Fitting a Nanobody to an Anti-Sigma Factor Antagonist

The target was an anti-sigma factor antagonist from Cyanobacteriota, possibly one domain of a longer protein. Proteins of this family help regulate bacterial transcription by binding anti-sigma factors. Its sequence was: MALANNCEEILLRPQGCLDLRGGRWLQQQLESIAPRRYKFWVVDLSSVEFIDSSGLVALVGGLNAATQAGARLILCGLRPSAQLIFDITQLDRVFTIFETYEALLASLSIPEEVSLL

The site lay mostly on helices, with some loop residues. Leu56, Val57, Val60, Leu63, Ile85, Ile88, Leu91 and Val94 made much of it greasy, while Ser53, Ser54, Asn64 and Thr89 offered polar groups and Asp52 a negative charge.

The binder was a nanobody, a single antibody domain that usually binds through three loops, CDR1 to CDR3. Residues are numbered sequentially along each chain shown, not by an antibody scheme. The first working design was: QVQLQESGGGLVQAGGSLRLSCAASGSFFRIILMGWYRQAPGKQRELVAAIYSNGYTFYANSVKGRFTISRDNAANTVYLQMNSLKPEDTAVYYCNVLVQLRSGYLPDYWGQGTQVTVSS

Backbone model:
Amino acid sequence: MALANNCEEILLRPQGCLDLRGGRWLQQQLESIAPRRYKFWVVDLSSVEFIDSSGLVALVGGLNAATQAGARLILCGLRPSAQLIFDITQLDRVFTIFETYEALLASLSIPEEVSLL
Amino acid sequence: QVQLQESGGGLVQAGGSLRLSCAASGSFFRIILMGWYRQAPGKQRELVAAIYSNGYTFYANSVKGRFTISRDNAANTVYLQMNSLKPEDTAVYYCNVLVQLRSGYLPDYWGQGTQVTVSS
């Protein structure tokens, strides 16, 4: 089974502020895709200018929802301000985070060798 | 299970002060962040202030310079000192706490709310 097909991952790119409204939007998107059984739920934060506590709660809620759906939630593209908040909360130890979406794709290609078994 | 106990609300004249507190109790590994939200009648709930585990704080623009959030880590309690209160600050104030359980699960909890009423 190849991990590179479009059924393996879904990409979400929130924009602007990940605040109360932005978090609700993200949660709604993740709820809509849960029945589709994607292995990877990718949230690309490179277009997110600001994350407040409501946004962090929504991201954590997404992690919990992915686990319940048998998926892995993966973050990428944290801007420096968001990275600081993740460091302070130690959520960088909880989430799987890549610098960029391209770095994530390169990492997924590496696990393809395991599936040759 | 985590329980939140809020206190400190009430009626105050414009220009006055109130101090809200919210104590978290129960079984958890750590508190990740604590925050105060408010909801006025007919309006959406909004973030007022938040404090992270390392003491970093965030404030909504509407309350900067008037409100101060703080925490007592030993008591697992967050405070909101509200000064120079305006009628526009009238709302139900809710404490929200994001924790990490020993299982690794990351639930958030809401207090039952405390009414703040600022008369002109």

The structures and the binding outcomes described here were all computed, not measured.

The first step combined L33R in CDR1, F58H in CDR2 and L98A in CDR3. Our calculations indicated that this trio strongly disfavored complex formation with the target. Leu33 had rested against the target's Ser53, Phe58 against Phe50 and Asp52, and Leu98 against Val60. With the mutations, the model could no longer place the binder reliably. Alanine probably filled less of the space beside Val60, but the three effects cannot be separated. The working design stayed as it was.

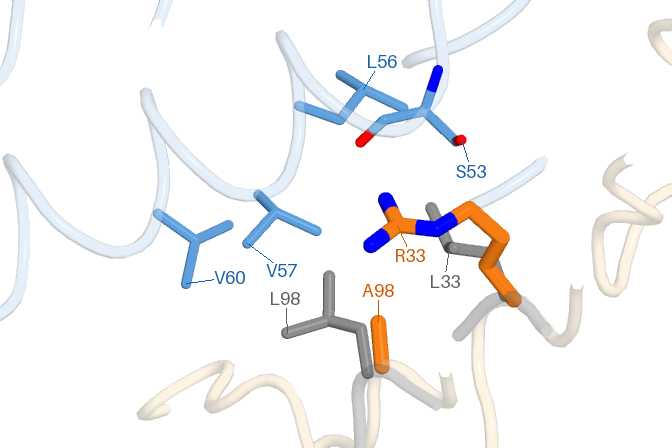
Close-up of L33R and L98A laid onto the earlier pose, with the old side chains gray, the new ones orange, and the target's Ser53, Leu56, Val57 and Val60 blue. Here and below, any dashes link polar atoms that lie close in one sampled model; only those that persist from model to model count as bonds in the text.

The next step joined I32K in CDR1, F58L in CDR2 and L98I in CDR3. With these engineered in, the target was predicted to find the binder a much looser partner. Ile32 had touched the target's Thr89 and Leu91, and no trustworthy placement replaced that arrangement. A charged lysine was probably a poor substitute beside Leu91, though the other two changes may have contributed. None was kept.

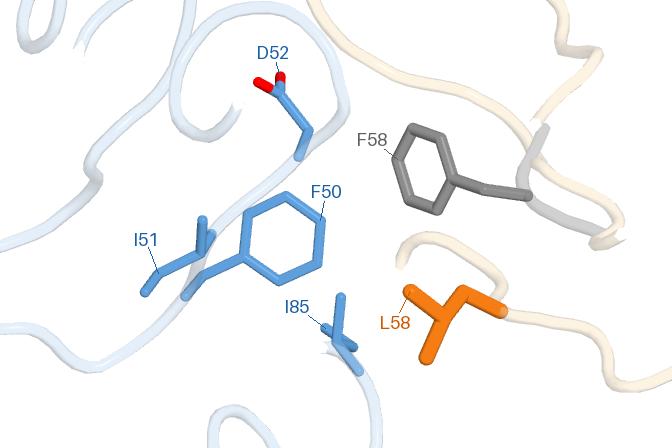
Close-up of F58L, with the target's Phe50, Ile51, Asp52 and Ile85.

Then came N54F in CDR2 with L106Q in CDR3. Following this pair, the target was predicted to be bound far worse than by the working design. Asn54 had sat against the target's Ile88. Leu106 had covered Val60 with its side chain, while its backbone hydrogen-bonded to Asn64. Polar glutamine likely suited Val60 less well than leucine, but the bulky Phe54 was introduced at the same time. Both were dropped.

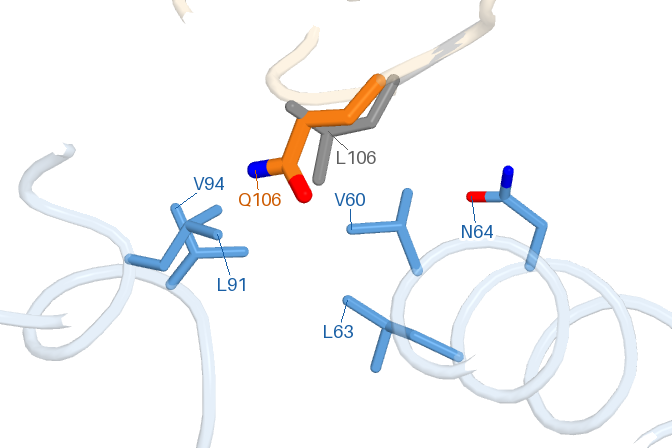
Close-up of L106Q laid onto the earlier pose, with the target's Val60, Leu63, Asn64, Leu91 and Val94.

The following step grouped R30E in CDR1, S53R in CDR2 and L106V in CDR3. As for this trio, the binder ended up with much worse predicted binding. The side chain of Arg30 had hydrogen-bonded to the backbone of the target's Thr89, and the binder's Ser53 had made only slight contact with Ile88 and Thr89. The R30E charge reversal may have cost that bond, and valine is smaller than leucine, but the blame remained shared. The working design was unchanged.

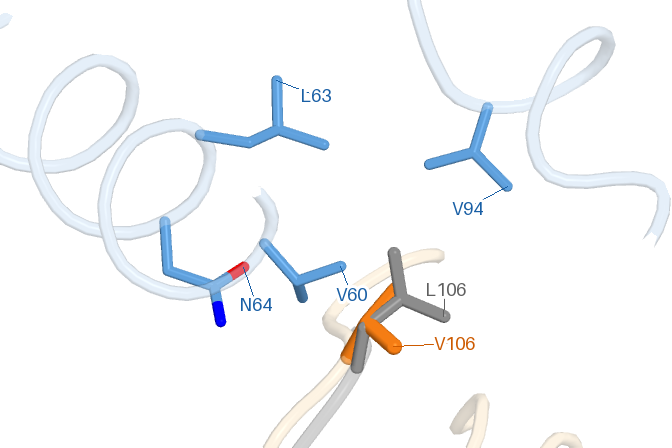
Close-up of L106V, with the target's Val60, Leu63, Asn64 and Val94.

Y52F in CDR2 was tried next with N96I and Y105Q in CDR3. As a variant of the working design, this triple mutant was predicted to be a far weaker binder of the target. Tyr52 had lain against the target's Ile85 and Thr89, Asn96 had lightly met Val57, and Tyr105 had lain against Asn64. Y105Q removed an aromatic ring, a possible loss, but no single mutation could be held responsible. The earlier residues were retained.

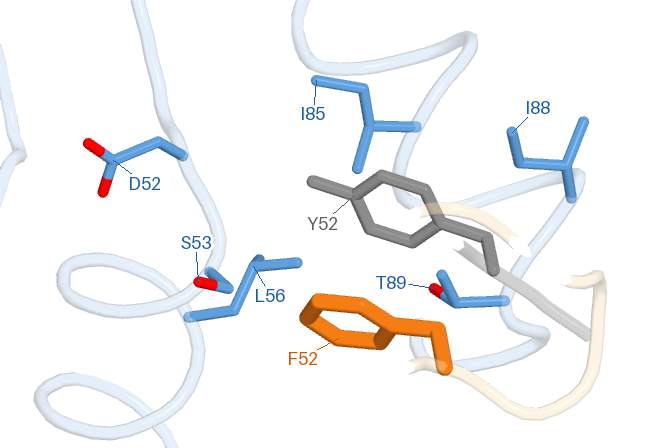
Close-up of Y52F, with the target's Asp52, Ser53, Leu56, Ile85, Ile88 and Thr89.

Two CDR1 mutations followed, I32N and L33Q. Our calculations indicated that the pair strongly disfavored complex formation with the target. Ile32 had met Thr89 and Leu91, and Leu33 had met the target's Ser53. Both greasy side chains became polar, which probably weakened the fit to this largely greasy surface. Neither was carried forward.

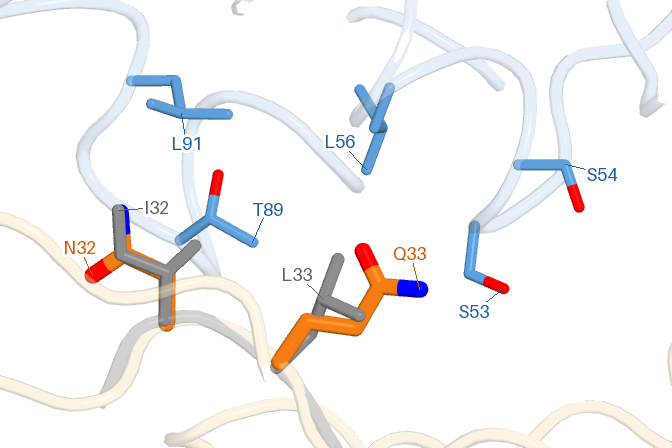
Close-up of I32N and L33Q laid onto the earlier pose, with the target's Ser53, Ser54, Leu56, Thr89 and Leu91.

The next combination was R30Q in CDR1, S53V in CDR2 and Y105F in CDR3. With all three in place, the target was predicted to find the binder a looser partner. Glutamine is shorter than arginine and uncharged, so it may not have replaced the bond to the backbone of the target's Thr89. The model gave no dependable placement to confirm this, and the working design stood.

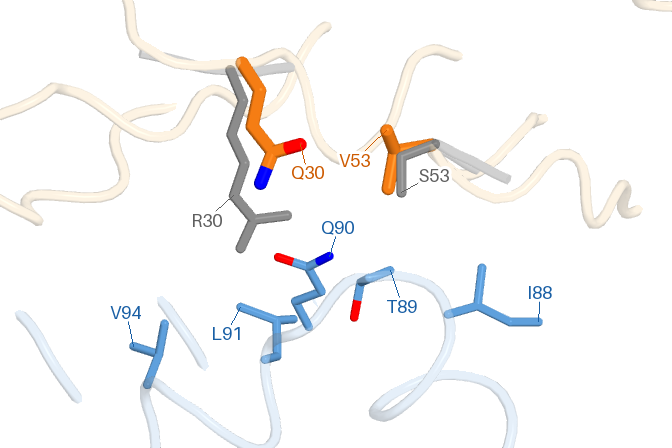
Close-up of R30Q and S53V laid onto the earlier pose, with the target's Ile88, Thr89, Gln90, Leu91 and Val94.

Y52V in CDR2 was then tested alone. Following it, the target was predicted to be bound far better than by the previous working design. Val52 kept contact with Thr89 but gave up Ile85. The whole pose shifted, and Phe58 left the target's Phe50 for Ser53 and Ile85. The smaller side chain may have permitted that shift, although the contacts do not clearly explain so large a gain. Val52 joined the working design.

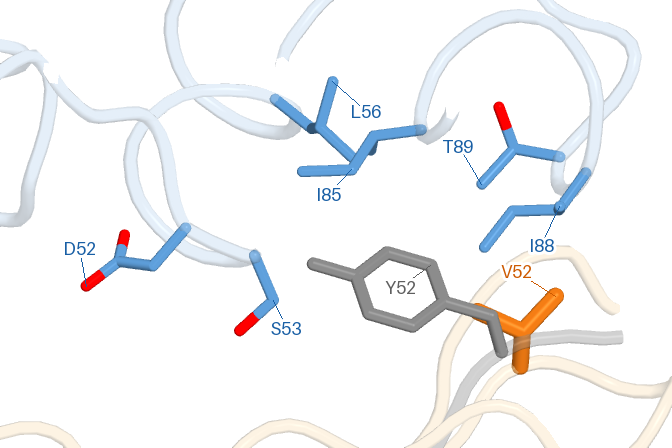
Close-up of Y52V, with the target's Asp52, Ser53, Leu56, Ile85, Ile88 and Thr89.

Next was Y56R, also in CDR2. As for this mutation, the binder ended up with much worse predicted binding. Tyr56 had rested against the target's Ile88, and no reliable pose survived the change. A charged arginine was probably a poor match for greasy isoleucine. Tyr56 stayed.

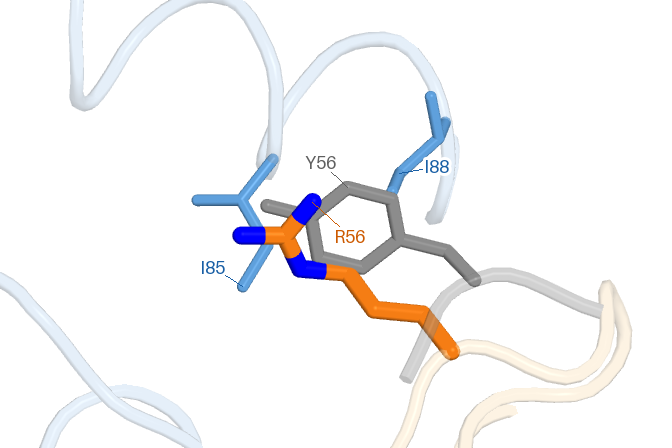
Close-up of Y56R, with the target's Ile85 and Ile88.

The step after that joined F29S in CDR1 with V52Y and F58E in CDR2. As a variant of the working design, this triple mutant was predicted to be a stronger binder of the target. Position 29 made no steady contact before or after. The restored Tyr52 hydrogen-bonded to the backbone of the target's Ser53 and also lay against Ser53, Ile85, Ile88 and Thr89. Glu58 hydrogen-bonded to both the backbone and side chain of Ser53, despite sitting near the like-charged Asp52. These new polar links probably helped, but the credit belonged to the group. All three mutations were carried forward.

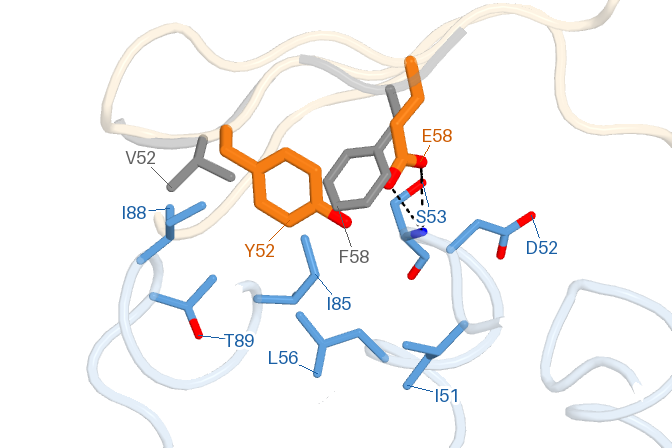
Close-up of V52Y and F58E, with the target's Ile51, Asp52, Ser53, Leu56, Ile85, Ile88 and Thr89.

L98F in CDR3 was a single change. Our calculations indicated that it strongly disfavored complex formation with the target. Leu98 had nestled against Val57 and Val60. Phenylalanine is also greasy but bulkier, so size, rather than polarity, was the likelier problem. Leu98 was kept.

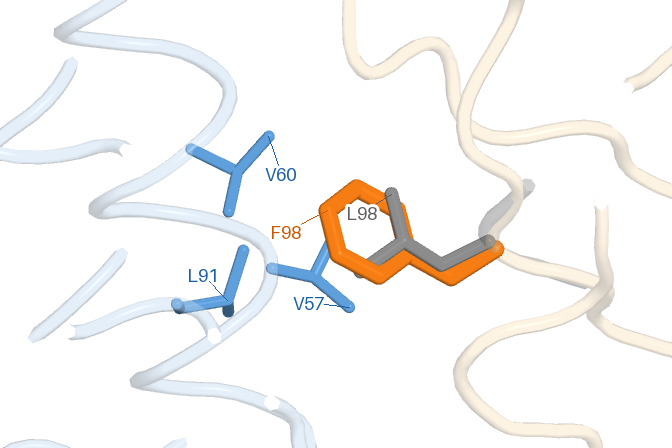
Close-up of L98F laid onto the earlier pose, with the target's Val57, Val60 and Leu91.

L33Q in CDR1 returned, now with Y56L in CDR2 and L98M in CDR3. With these engineered in, the target was predicted to find the binder a much looser partner. Leu33 had touched the target's Ser53, Tyr56 had touched Ile85, and Leu98 had touched Val57 and Val60. Y56L cost an aromatic ring, which may have mattered, but the mutations could not be judged separately. The working design was unaltered.

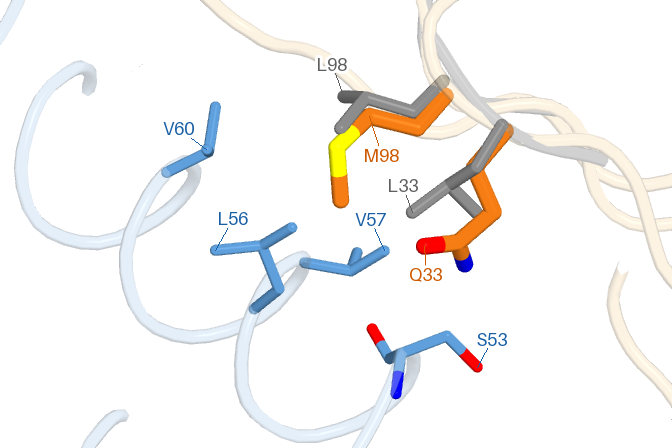
Close-up of L33Q and L98M laid onto the earlier pose, with the target's Ser53, Leu56, Val57 and Val60.

Y52H put a different ring at that CDR2 position. Following it, the target was predicted to be bound far worse than by the working design. His52 hydrogen-bonded to the side chain of the target's Ser53 instead of its backbone, and still met Ile85, Ile88 and Thr89. Leu33 gained Val57 while Leu98 lost it. Histidine's smaller size may have mattered, but the contacts only partly explain so large a drop. Tyr52 remained.

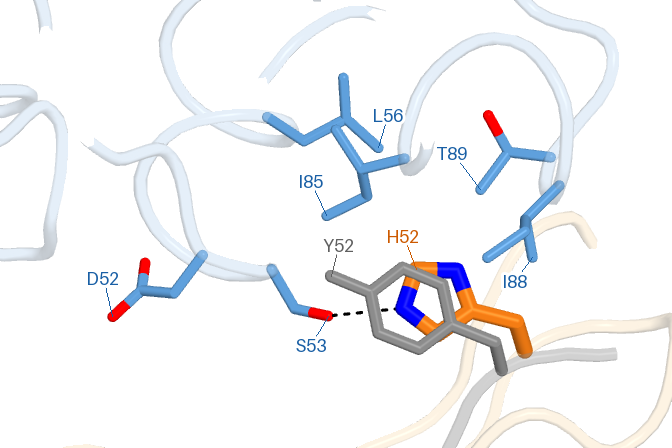
Close-up of Y52H, with the target's Asp52, Ser53, Leu56, Ile85, Ile88 and Thr89.

Y52V was tried again, this time with Y105L in CDR3. As for this pair, the binder ended up with much worse predicted binding. Valine cannot make the side-chain hydrogen bond that Tyr52 made to the backbone of the target's Ser53, a likely loss. Y52V had been favorable when position 58 was phenylalanine, so its effect may have depended on its surroundings, although Y105L also clouded the comparison. Both tyrosines were retained.

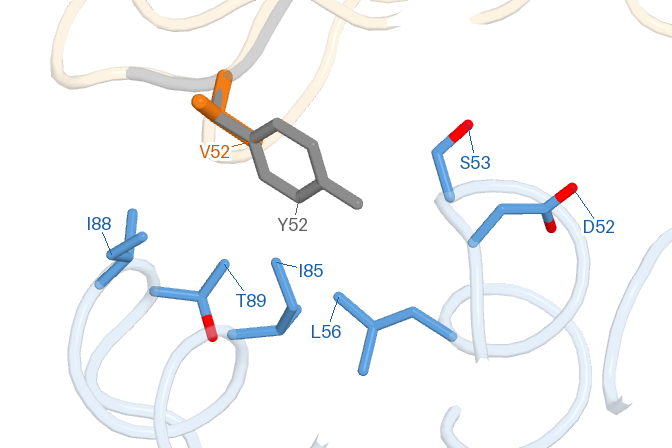
Close-up of Y52V laid onto the earlier pose, with the target's Asp52, Ser53, Leu56, Ile85, Ile88 and Thr89.

Y52F, now alone, was a narrower question, since it removed only the hydroxyl group. As a variant of the working design, it was predicted to be a far weaker binder of the target. The ring was preserved, so the lost hydrogen bond to the backbone of the target's Ser53 was the likeliest reason. Tyr52 stayed.

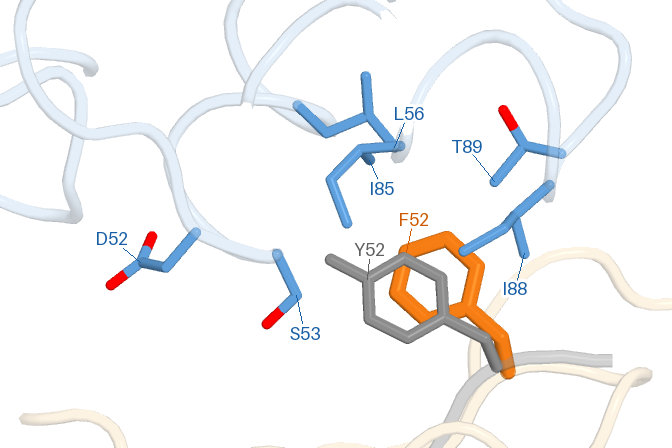
Close-up of Y52F laid onto the earlier pose, with the target's Asp52, Ser53, Leu56, Ile85, Ile88 and Thr89.

Y56H in CDR2 was paired with Y105F in CDR3. Our calculations indicated that the pair was roughly neutral toward complex formation with the target. His56 exchanged contact with Ile85 for contact with Ile88, and Phe105 still met Asn64. Both replacements kept an aromatic ring, which may be why little changed. The pair was not adopted.

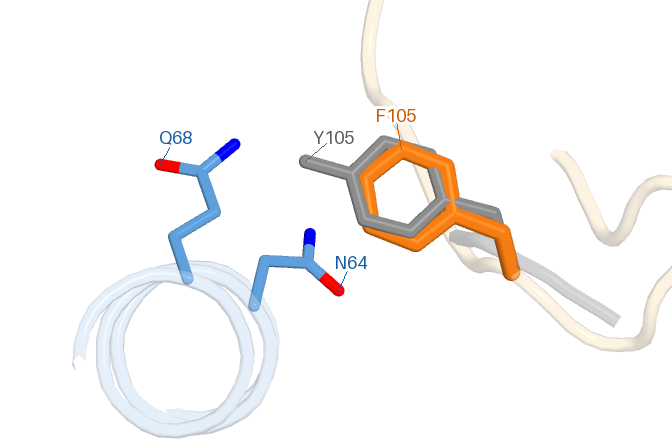
Close-up of Y105F, with the target's Asn64 and Gln68.

P107Q and D108V changed neighboring residues in CDR3. With both engineered in, the target was predicted to find the binder a tighter partner. Pro107 had made only slight contact with Asn64; Gln107 hydrogen-bonded to it. Val108 kept Asp108's contact with Val57. Contacts from Leu98 to Val57 and from Tyr105 to Asn64 were lost. The new polar link, and an uncharged side chain beside Val57, plausibly helped, but the two were not tested apart. Both entered the working design.

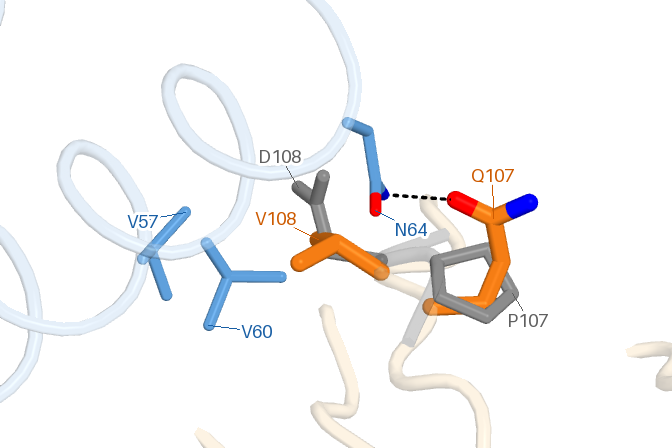
Close-up of P107Q and D108V, with the target's Val57, Val60 and Asn64.

E58V changed the CDR2 glutamate on its own. Following it, the target was predicted to be bound far worse than by the working design. Valine could not supply Glu58's side-chain hydrogen bonds to the target's Ser53, and the model lost its reliable pose. Those bonds apparently outweighed the nearby like charge of Asp52. Glu58 was kept.

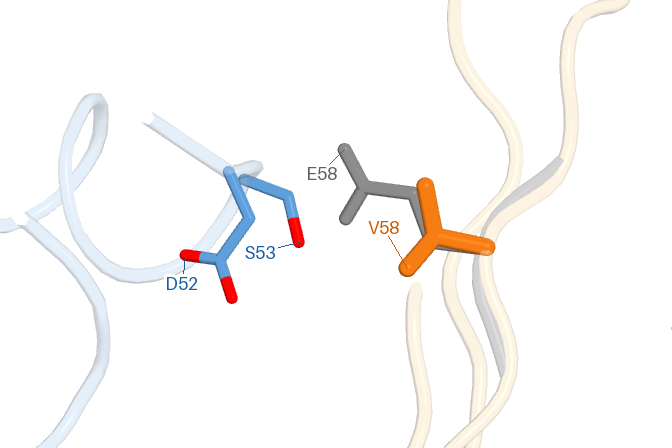
Close-up of E58V laid onto the earlier pose, with the target's Asp52 and Ser53.

Another step combined R30H and I32Q in CDR1 with L106I in CDR3. As for this trio, the binder ended up with worse predicted binding. His30 lost the bond to the backbone of the target's Thr89, while Gln32 still touched Thr89. Ile106 kept Val60, Val94 and its backbone bond to Asn64, but lost Leu91. Val108 gained Val60. The missing Arg30 bond was a plausible cause, though not an isolated one. The working design was left unchanged.

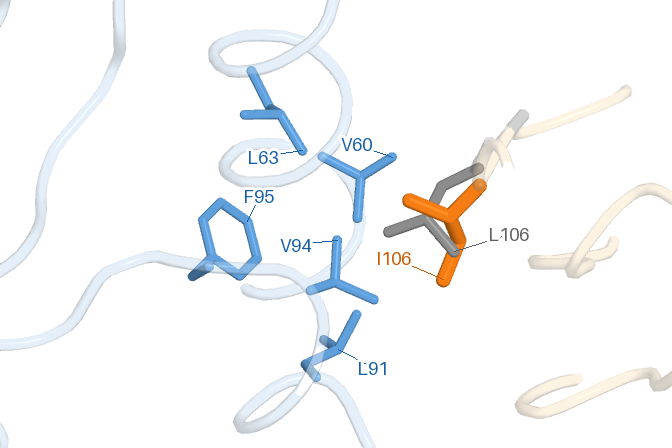
Close-up of L106I, with the target's Val60, Leu63, Leu91, Val94 and Phe95.

That working design was the best of the series, and was predicted to bind far better than the starting one. It differed from the start by F29S, F58E, P107Q and D108V, with tyrosine back at position 52. Its sequence was: QVQLQESGGGLVQAGGSLRLSCAASGSFSRIILMGWYRQAPGKQRELVAAIYSNGYTEYANSVKGRFTISRDNAANTVYLQMNSLKPEDTAVYYCNVLVQLRSGYLQVYWGQGTQVTVSS

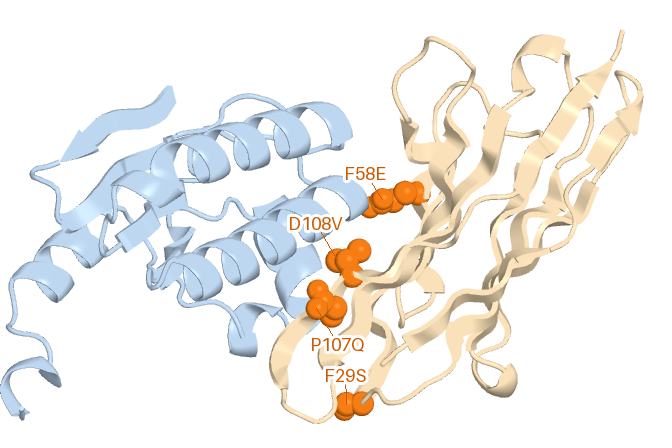
The whole final complex, with the target pale blue, the binder pale orange, and the side chains that differ from the start shown as orange spheres.

The predictions favored a binder that joined greasy contacts to a few well-placed polar ones. The clearest evidence came from CDR2. With Glu58 present, position 52 favored tyrosine, ring and hydroxyl together: phenylalanine and histidine were each strongly disfavored as single changes. Glu58 itself was favored, probably for its hydrogen bonds to the target's Ser53, and valine there was strongly disfavored. Position 56 did not accept arginine, but an aromatic residue appeared suitable, since histidine was tolerated alongside Y105F.

In CDR3, position 98 favored leucine against Val60. Phenylalanine alone was strongly disfavored, and alanine, isoleucine and methionine appeared only in losing combinations. Leu106 was also best left alone, with similar doubt, because its replacements were always tested in company. Gln107 and Val108 were favored as a pair, reaching Asn64 and Val57.

In CDR1, the predictions favored keeping Arg30 for the backbone of Thr89, and greasy residues at 32 and 33. Every replacement at those three positions came in a losing combination, so this advice is more tentative. What the predictions most favored avoiding was a charge at position 56 against the target's isoleucines, added bulk at position 98, and the loss of the polar links to Ser53.